# Fitting an antibody Fv to the nitrite reductase subunit NirD

The target, the small subunit NirD of an archaeal nitrite reductase: MVFIEVCSRYEIDKDSSKFININNKELALFNIDNEFFAVDNTCPHQGGSLSEGEIHQEEVTCPLHCWMFNIKSGQCLNIPSIKVKTYKIKVENEKILVDL

The starting Fv, with its heavy and light variable domains: VH: EVKLHQSGAELVNPGASVKISCKAPGYRFLRQPGEWVKQRPGHGLEWIGEIVPLRGRTNYNEKFKDKATFTADTSSNTAYMQLSSLTSDDSAVYYCAKNVMQYWGQGTTVTVSS VL: DIELTQSPSSMYASLGERVTITCKASQDIKGFLNWFQQKPGKSPKTLIYHASDLKDGVPSRFSGSGSGQDYSLIISSLEFEDMGIYYCLQDSSDRLTFGGGTKLELK

Here is the predicted structure of the unmutated complex.
């Protein structure tokens, strides 16, 4: 378990997201009601960018084909067997760290 | 249980237009594609295209791009398909579907008089 | 467009029989294949999505399998209520396509 600093918490406004590319991993980082979450950025359907998706409550909609994912669990709401990988996060000294 | 409600059957003259509605519950479905499907009597299913109501984004099967027009009213959670320049080949049952075709409307029968 | 070829186009089967319906895609669709049942005068009903995921409320005698270009719907023990027409659908791309259907009738 190795937490890597990826950005400042202030780089992600409430109810918004940020694309992170670190160590050849593409992540979508979310600020949901001032709590932070990270998932794989690539939608497993056809490769849409989840960091560019529309956010509603705890859900993100992939911009390419509108598959919806629960940001906290990574669960696809359209097809229950599909999930995106989620990552552990902590905030230290106003910095967001992710366990890759 | 999710229920999609379509408008009623239509009997129309050749050359006319018809507009079919599909009402879906809840805000979540405004963000998803709504699919439109054609089924002529005794035939299989044919995909017409889709609309994402909240964004107004449309994607048409090329075969139908000059026949069908999709719109949506986000305030009423309703999607519409207008079929224009109707001919007897347009006589069919038309379905709407949502969530990767997991939920289907009851169908709307369009009969073009000859 | 991605073509889906269903086989057989129609068949007769006896109650309790194992039934297999196939759907072959013209290219790799990466498991993005769905199965539907349609009874006369009714809307299609989803049975299986993503090749093998059984929709809630669908009897466990239905199952799906396959990958790449080759997919199957299996009814392990045919019941009277299973009569109807079965369709496959691919949603691996922007343009959705249906198979031609398989009519299943009681022998």
């Amino acid at each position: 378990m190795v937490f890597i600093e990826v950005c400042s918490r202030y780089e992600i406004d409430k109810d918004s997201s940020k694309f992170i590319n670190i160590n050849n991993k593409e992540l979508a980082l979310f600020n949901i009601d001032n709590e932070f979450f990270a998932v794989d950025n690539t939608c497993p359907h056809q490769g849409g960018s989840l960091s560019e998706g529309e956010i509603h409550q705890e859900e993100v909609t992939c911009p390419l084909h509108c598959w919806m994912f629960n940001i906290k669990s990574g669960q696809c709401l359209n097809i229950p067997s599909i999930k995106v990988k989620t990552y552990k996060i902590k905030v230290e000294n106003e910095k967001i760290l992710v366990d890759l | 249980e999710v229920k999609l409600h379509q408008s009623g059957a239509e009997l129309v003259n050749p050359g006319a237009s018809v507009k079919i509605s599909c009402k879906a519950p809840g805000y979540r479905f405004l963000r998803q594609p709504g699919e439109w499907v054609k089924q002529r009597p005794g035939h299989g299913l044919e995909w017409i295209g889709e609309i994402v109501p909240l964004r107004g984004r449309t994607n048409y099967n090329e075969k139908f791009k000059d026949k069908a027009t999709f719109t949506a009213d986000t305030s009423s959670n309703t999607a519409y398909m207008q079929l224009s320049s109707l001919t007897s080949d347009d006589s069919a049952v038309y379905y709407c579907a949502k969530n990767v075709m997991q939920y289907w409307g009851q169908g709307t029968t369009v009969t073009v008089s000859s | 467009d991605i073509e889906l070829t269903q086989s057989p186009s129609s068949m007769y089967a006896s109650l309790g029989e194992r039934v297999t319906i196939t759907c072959k895609a013209s290219q790799d669709i990466k498991g993005f294949l769905n199965w539907f049942q349609q009874k006369p005068g009714k809307s299609p009903k989803t049975l299986i999505y993503h090749a093998s995921d059984l929709k809630d409320g669908v009897p466990s005698r239905f199952s799906g399998s396959g990958s790449g270009q080759d997919y199957s719907l299996i009814i392990s023990s045919l019941e009277f209520e299973d009569m109807g027409i079965y369709y496959c659908l691919q949603d691996s791309s922007d343009r959705l396509t249906f198979g031609g259907g398989t009519k299943l009738e009681l022998k």

The site combines target strand residues, including E54, H56, T61, C66, W67 and M68, with loops bearing H45 and Q46, P63 to H65, and N78 to I82. Binder residues are called heavy or light and numbered sequentially along each chain. All structures here are modeled, and the effects on binding are estimates that no experiment has tested.

Each variant is made from the best design so far, called the reference, and compared with it.

## The target's strands and histidine loops

Where does a variant with heavy R31K and heavy P33I stand in predicted binding? Level with the reference. In CDR-H1, R31 lies against target H56 and hydrogen-bonds to T61, whereas lysine only grazes them. Isoleucine at heavy 33 keeps proline's contact with target C66 and adds H65. The two effects may offset each other, or both may be small. Neither change is kept.

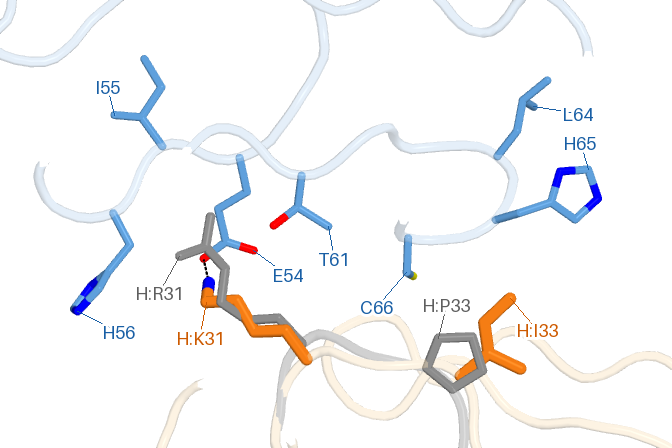
Heavy R31K and P33I near target H56, T61, H65 and C66, with old side chains gray, new ones orange and target residues blue. Throughout, dashed lines are the polar contacts of just the one model drawn; the text goes by what most predictions agree on, which may be fewer bonds.

Is a variant with heavy P33Y and light Y49W predicted to bind worse? No, the two are comparable. Tyrosine at heavy 33 reaches target H65 as well as C66. At light 49, a framework position, tryptophan keeps target I79 but trades P80 for N78. Heavy R31 also replaces heavy R55 as the salt-bridge partner of target E54. The larger rings seem mostly to redistribute contacts, and the reference stays.

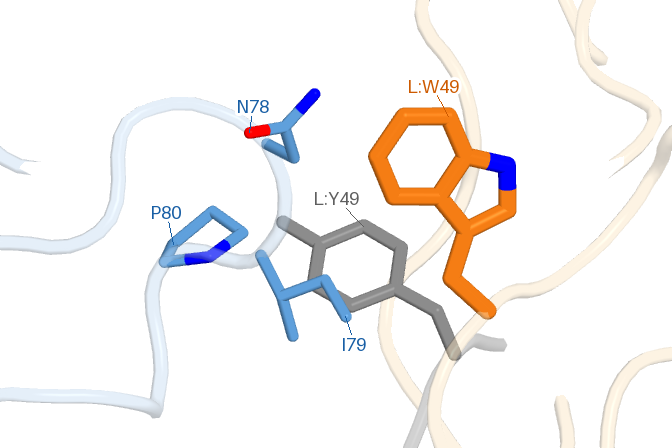
Light Y49W beside target N78, I79 and P80.

Do light S93E and light D94N amount to a predicted gain, a loss or a neutral result? Neutral. In CDR-L3, S93 only brushes target H65, and glutamate finds no lasting partner. Asparagine at light 94 gives up aspartate's hydrogen bond to H65, while heavy R31 gains a salt bridge to target E54. The H65 bond appears dispensable in this setting. Both changes are dropped.

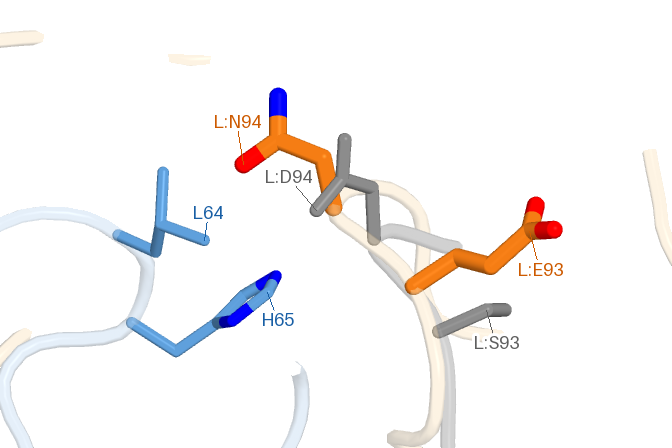
Light S93E and D94N near target L64 and H65.

With heavy L54Y and heavy R57K, is modeled binding better, worse or the same? About the same, so the reference stands. At heavy 54 in CDR-H2, tyrosine skims target E54 just as leucine does. Lysine at heavy 57, shorter than arginine and without its guanidinium group, loses the hydrogen bond to the backbone of target P63. The salt bridge to target E54 again passes from heavy R55 to heavy R31, which suggests that this polar edge can rearrange cheaply.

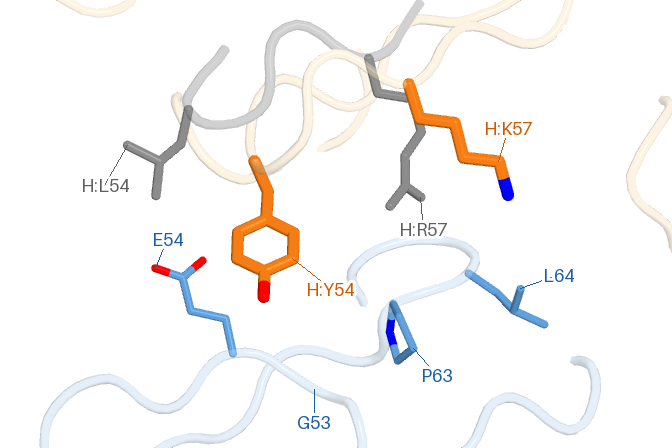
Heavy L54Y and R57K near target E54, P63 and L64.

If light S92Y is introduced, does predicted binding go down? No, it holds steady. Light S92 hydrogen-bonds to target Q46 through its backbone. Tyrosine preserves that bond, adds a backbone bond to target H45 and rests against Q46, while light F32 picks up target I82. These extra contacts bring no clear advantage, and the change is not adopted here.

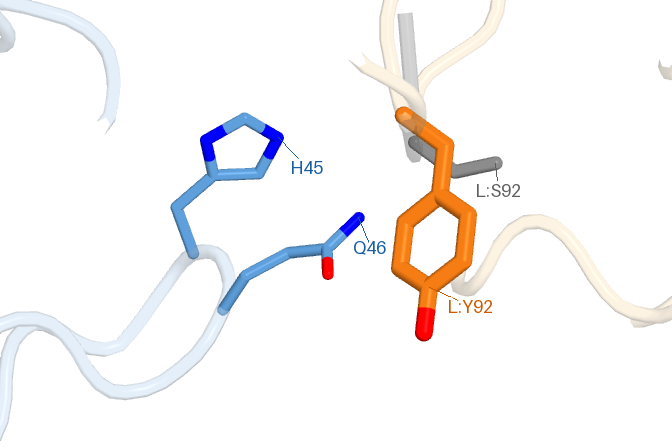
Light S92Y beside target H45 and Q46.

## Around target N78 and its neighbors

Are heavy V100N and light Y49P expected to make the binder stickier? Yes, stickier. In CDR-H3, V100 has only glancing contact with target W67, N78 and I79. Asparagine is similar in size, but its amide can donate and accept hydrogen bonds, and it forms one with target N78. Proline at light 49 gives up tyrosine's packing against target I79 and P80, retaining just a faint touch on I79. The new bond is a plausible source of the gain, though the changes are not tested separately. Both enter the reference.

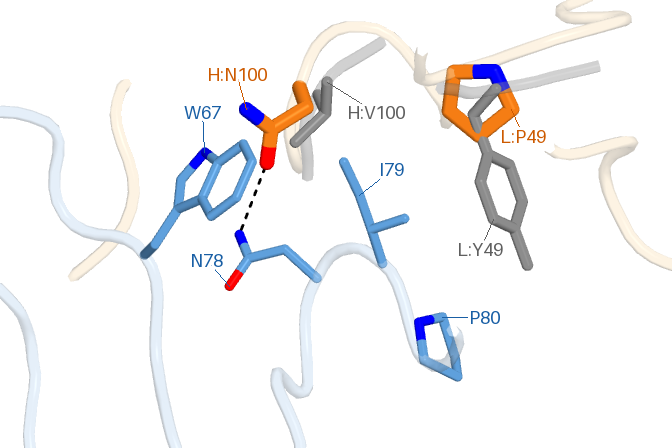
Heavy V100N and light Y49P near target W67, N78, I79 and P80.

Where do heavy R55H and light H50F leave predicted binding? Level with the reference, which is retained. Heavy R55 now hardly reaches target E54, so little is lost when histidine makes no stable contact. In CDR-L2, phenylalanine covers target I79 and I82 just as histidine does. Either ring seems adequate for this hydrophobic pair.

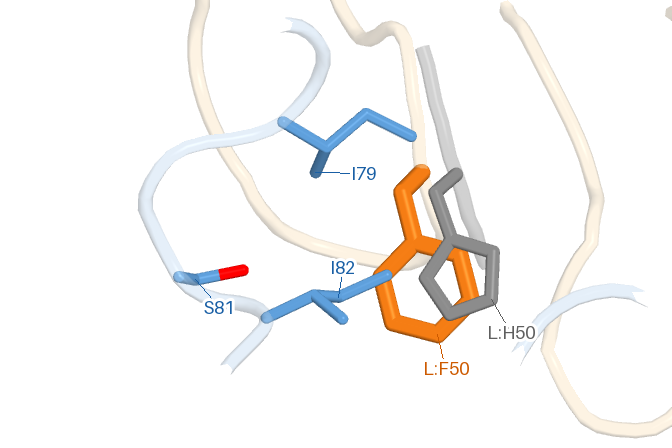
Light H50F beside target I79, S81 and I82.

Is the variant with heavy R28W and light P49D a worse binder in the model? Yes, worse, and it is discarded. Tryptophan at heavy 28 lies against target M68, as arginine does, and aspartate at light 49 stays at the fringe of target I79. Elsewhere, heavy N100 loses its bond to target N78, heavy R57 its bond to the P63 backbone, and heavy Q32 its contact with M68. These indirect losses may matter, as may removing a positive charge near target E59 or placing a negative one beside an isoleucine.

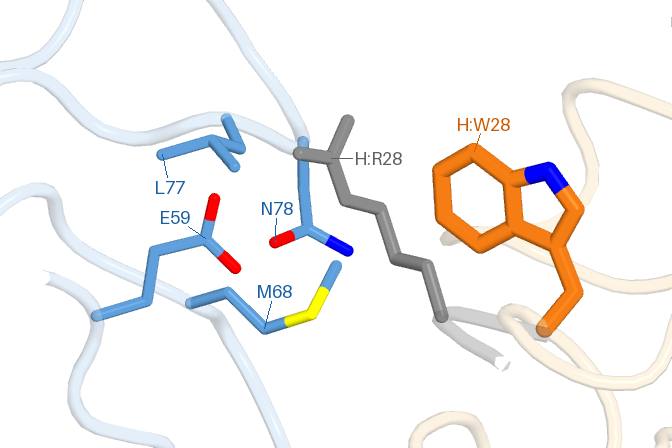
Heavy R28W near target E59, M68, L77 and N78.

Is light S92F a gain, a loss or neutral for computed binding? Neutral, and it is not kept. Like tyrosine, phenylalanine leans on target Q46 and makes backbone hydrogen bonds to H45 and Q46. These contacts evidently need no tyrosine hydroxyl, but again they yield no clear improvement.

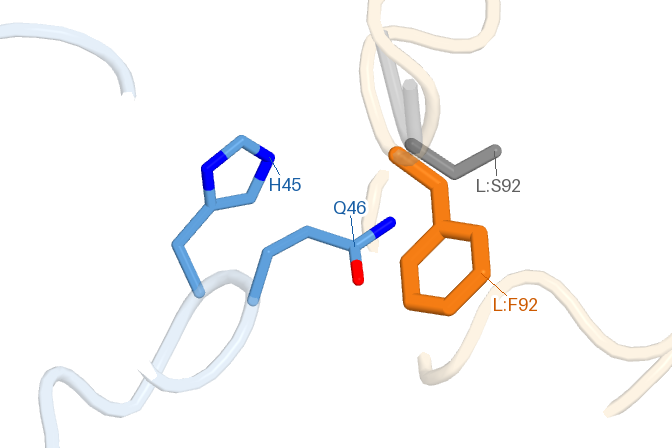
Light S92F beside target H45 and Q46.

Do light F32W and light P49Q make predicted binding better, worse or the same? Worse. In CDR-L1, tryptophan keeps phenylalanine's contacts with target H45 and W67 and extends to P44. Glutamine at light 49 sits more fully against target I79. However, light H50 loses I79, heavy N99 its bond to target N78, and heavy R57 its bond to the P63 backbone. The added bulk may displace neighboring loops, though neither change can be singled out. The reference stays.

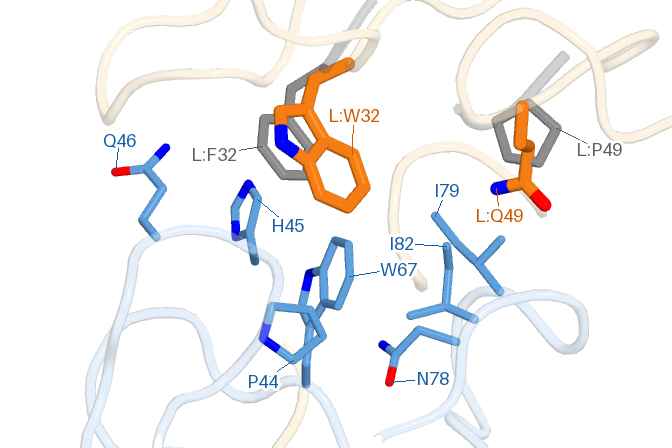
Light F32W and P49Q among target P44, H45, W67, I79 and I82.

If heavy V52P and heavy N99E go in, is binding expected to go down? Yes, it drops, and both are left out. Proline in CDR-H2 loses valine's contact with target C66, and the heavy R57 bond to target P63 disappears too. In CDR-H3, glutamate fails to keep asparagine's hydrogen bond to target N78. It is longer, charged and unable to donate a hydrogen bond, so it may be a poor partner there, although proline could equally be responsible.

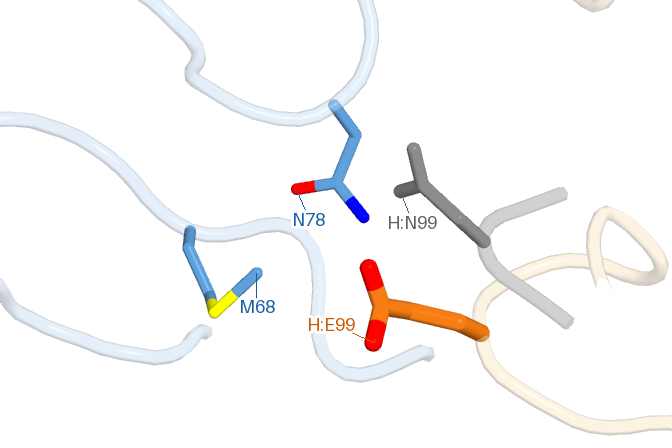
Heavy N99E near target M68 and N78.

## Target H56 and the H45–Q46 loop

Do heavy R31F and light S92Y make the modeled binder stickier? Yes, stickier. In the reference, heavy R31 forms a salt bridge with target E54 and lies against H56. Phenylalanine gives up the charge but presents a flat face to both residues, and heavy L54 also closes on target E54. Light Y92 repeats its earlier contacts with target H45 and Q46. The gain comes despite lost hydrogen bonds from heavy Q32 to target C66 and N78, and from light D94 to H65.

Since light S92Y alone was neutral, heavy F31 or the combination is the likelier cause, but that comparison used an earlier reference. Both changes are carried forward.

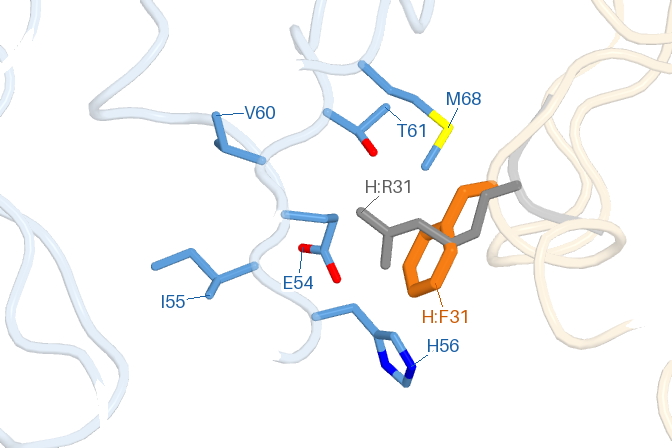
Heavy R31F near target E54, H56 and T61.

Where does the light S93G variant stand in predicted binding? Ahead of the reference, which it replaces. Serine and glycine alike only graze target Q46, so the differences lie on either side: light Y92 now also rests against target H45, and light D94 regains its hydrogen bond to H65. Glycine permits backbone angles that other residues resist, and may let CDR-L3 settle more closely onto the target.

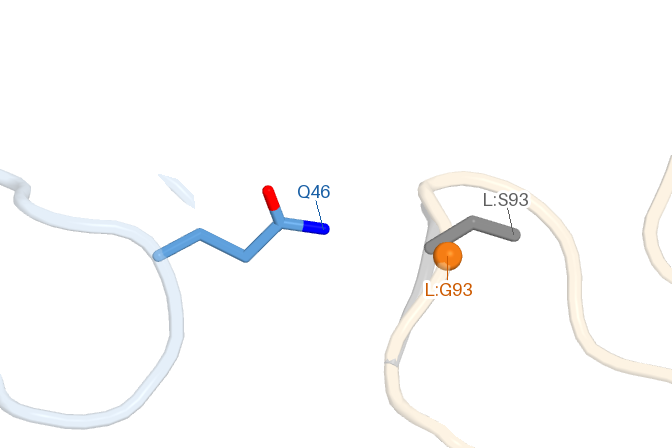
Light S93G near target Q46.

## The two CDR1 loops

Is a variant with heavy G34T and light K30G predicted to be worse? No, they are comparable. Neither position holds a lasting contact with the target before or after the change, which fits the lack of effect. Neither change is retained.

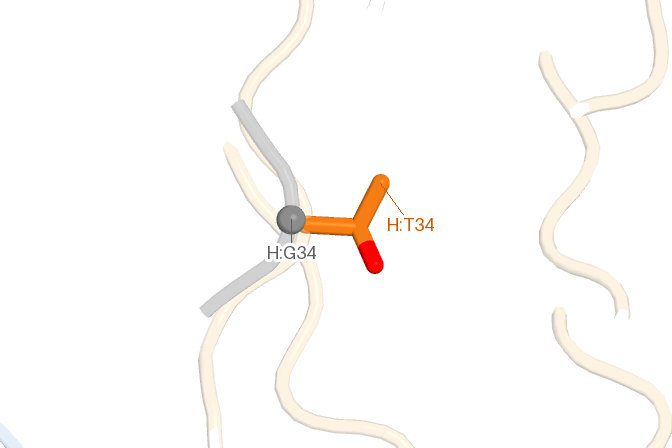
Heavy G34T, with no target residue close enough to be drawn.

Does light F32M count as a predicted gain, a loss or neutral? A large loss, and phenylalanine stays. Light F32 spans target H45, W67 and I82, whereas methionine reaches only H45 and W67. Heavy N100 also loses its packing against W67, and light P49 its contact with target I79. Methionine is hydrophobic but flexible and lacks a flat face, so the rigid ring probably both fills this spot and supports the contacts around it.

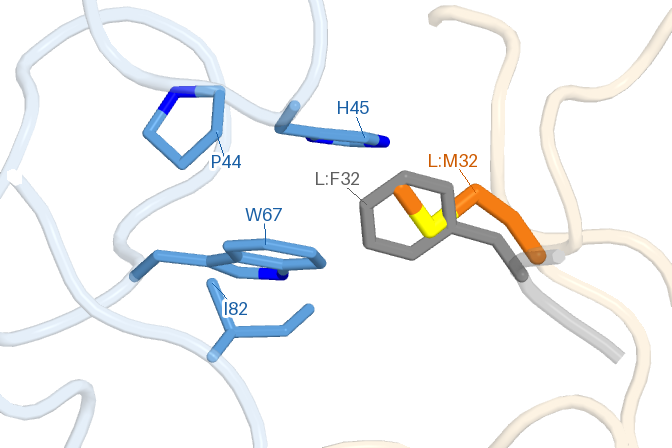
Light F32M among target P44, H45, W67 and I82.

With heavy N100I and light F32N, is computed binding better, worse or the same? Far worse, so both are rejected. Isoleucine at heavy 100 touches target W67, N78 and I79 but cannot make asparagine's side-chain bond to N78. Asparagine at light 32 hydrogen-bonds to target H45, yet abandons the ring's packing against H45, W67 and I82. Light Y92 lets go of H45 as well, and new bonds from heavy Q32 do not make up the difference. Given the methionine result, losing the ring could explain much of the fall, leaving the share of heavy N100I uncertain.

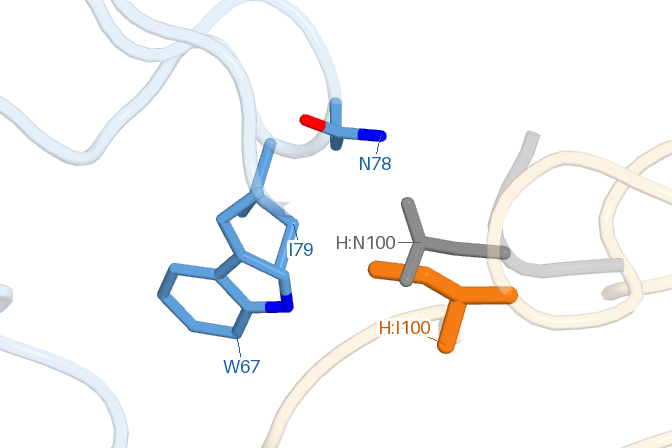
Heavy N100I beside target W67, N78 and I79.

If heavy G34T is introduced alone, does predicted binding go down? No, it holds steady. Threonine, like glycine, has no stable contact with the target, and CDR-H1 appears to tolerate the added side chain. The reference is unchanged.

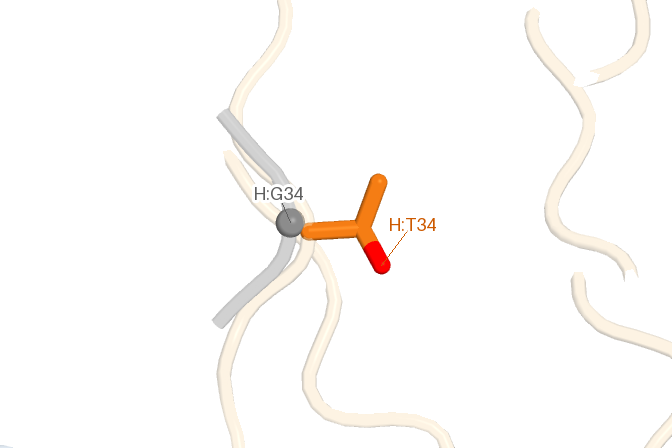
Heavy G34T, which has no target residue near enough to show.

## What NirD wants from a binder

The best design carries heavy R31F and V100N with light Y49P, S92Y and S93G. It is predicted to bind far better than the start, and its interface is modeled with confidence.

Its sequence: VH: EVKLHQSGAELVNPGASVKISCKAPGYRFLFQPGEWVKQRPGHGLEWIGEIVPLRGRTNYNEKFKDKATFTADTSSNTAYMQLSSLTSDDSAVYYCAKNNMQYWGQGTTVTVSS VL: DIELTQSPSSMYASLGERVTITCKASQDIKGFLNWFQQKPGKSPKTLIPHASDLKDGVPSRFSGSGSGQDYSLIISSLEFEDMGIYYCLQDYGDRLTFGGGTKLELK

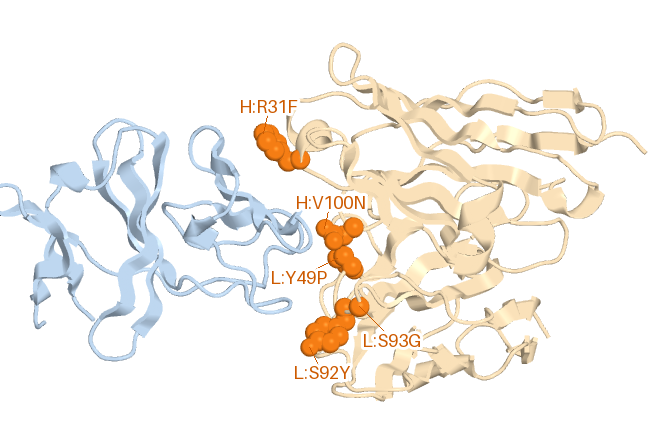
The whole final complex, with the target pale blue, the binder pale orange and the side chains that differ from the start as orange spheres.

The predictions most clearly favor phenylalanine at light 32, against target H45, W67 and I82. Nearby, they favor small amides at heavy 99 and 100 that hydrogen-bond to target N78, and a ring at heavy 31 against target E54 and H56, although this evidence comes from paired changes. Target I79 and I82 accept either histidine or phenylalanine at light 50, with proline beside it at light 49. In CDR-L3, the favored arrangement is glycine at light 93 next to a tyrosine at light 92 that holds target H45 and Q46.

The models argue against methionine at light 32, and every other variant replacing that phenylalanine also falls behind. Aspartate or glutamine at light 49, tryptophan at heavy 28, proline at heavy 52, glutamate at heavy 99 and isoleucine at heavy 100 call for caution, though each appears only with a second change. Extra contacts alone are a poor guide: added bulk at heavy 33, or at light 92 by itself, touches more of the target with no predicted benefit.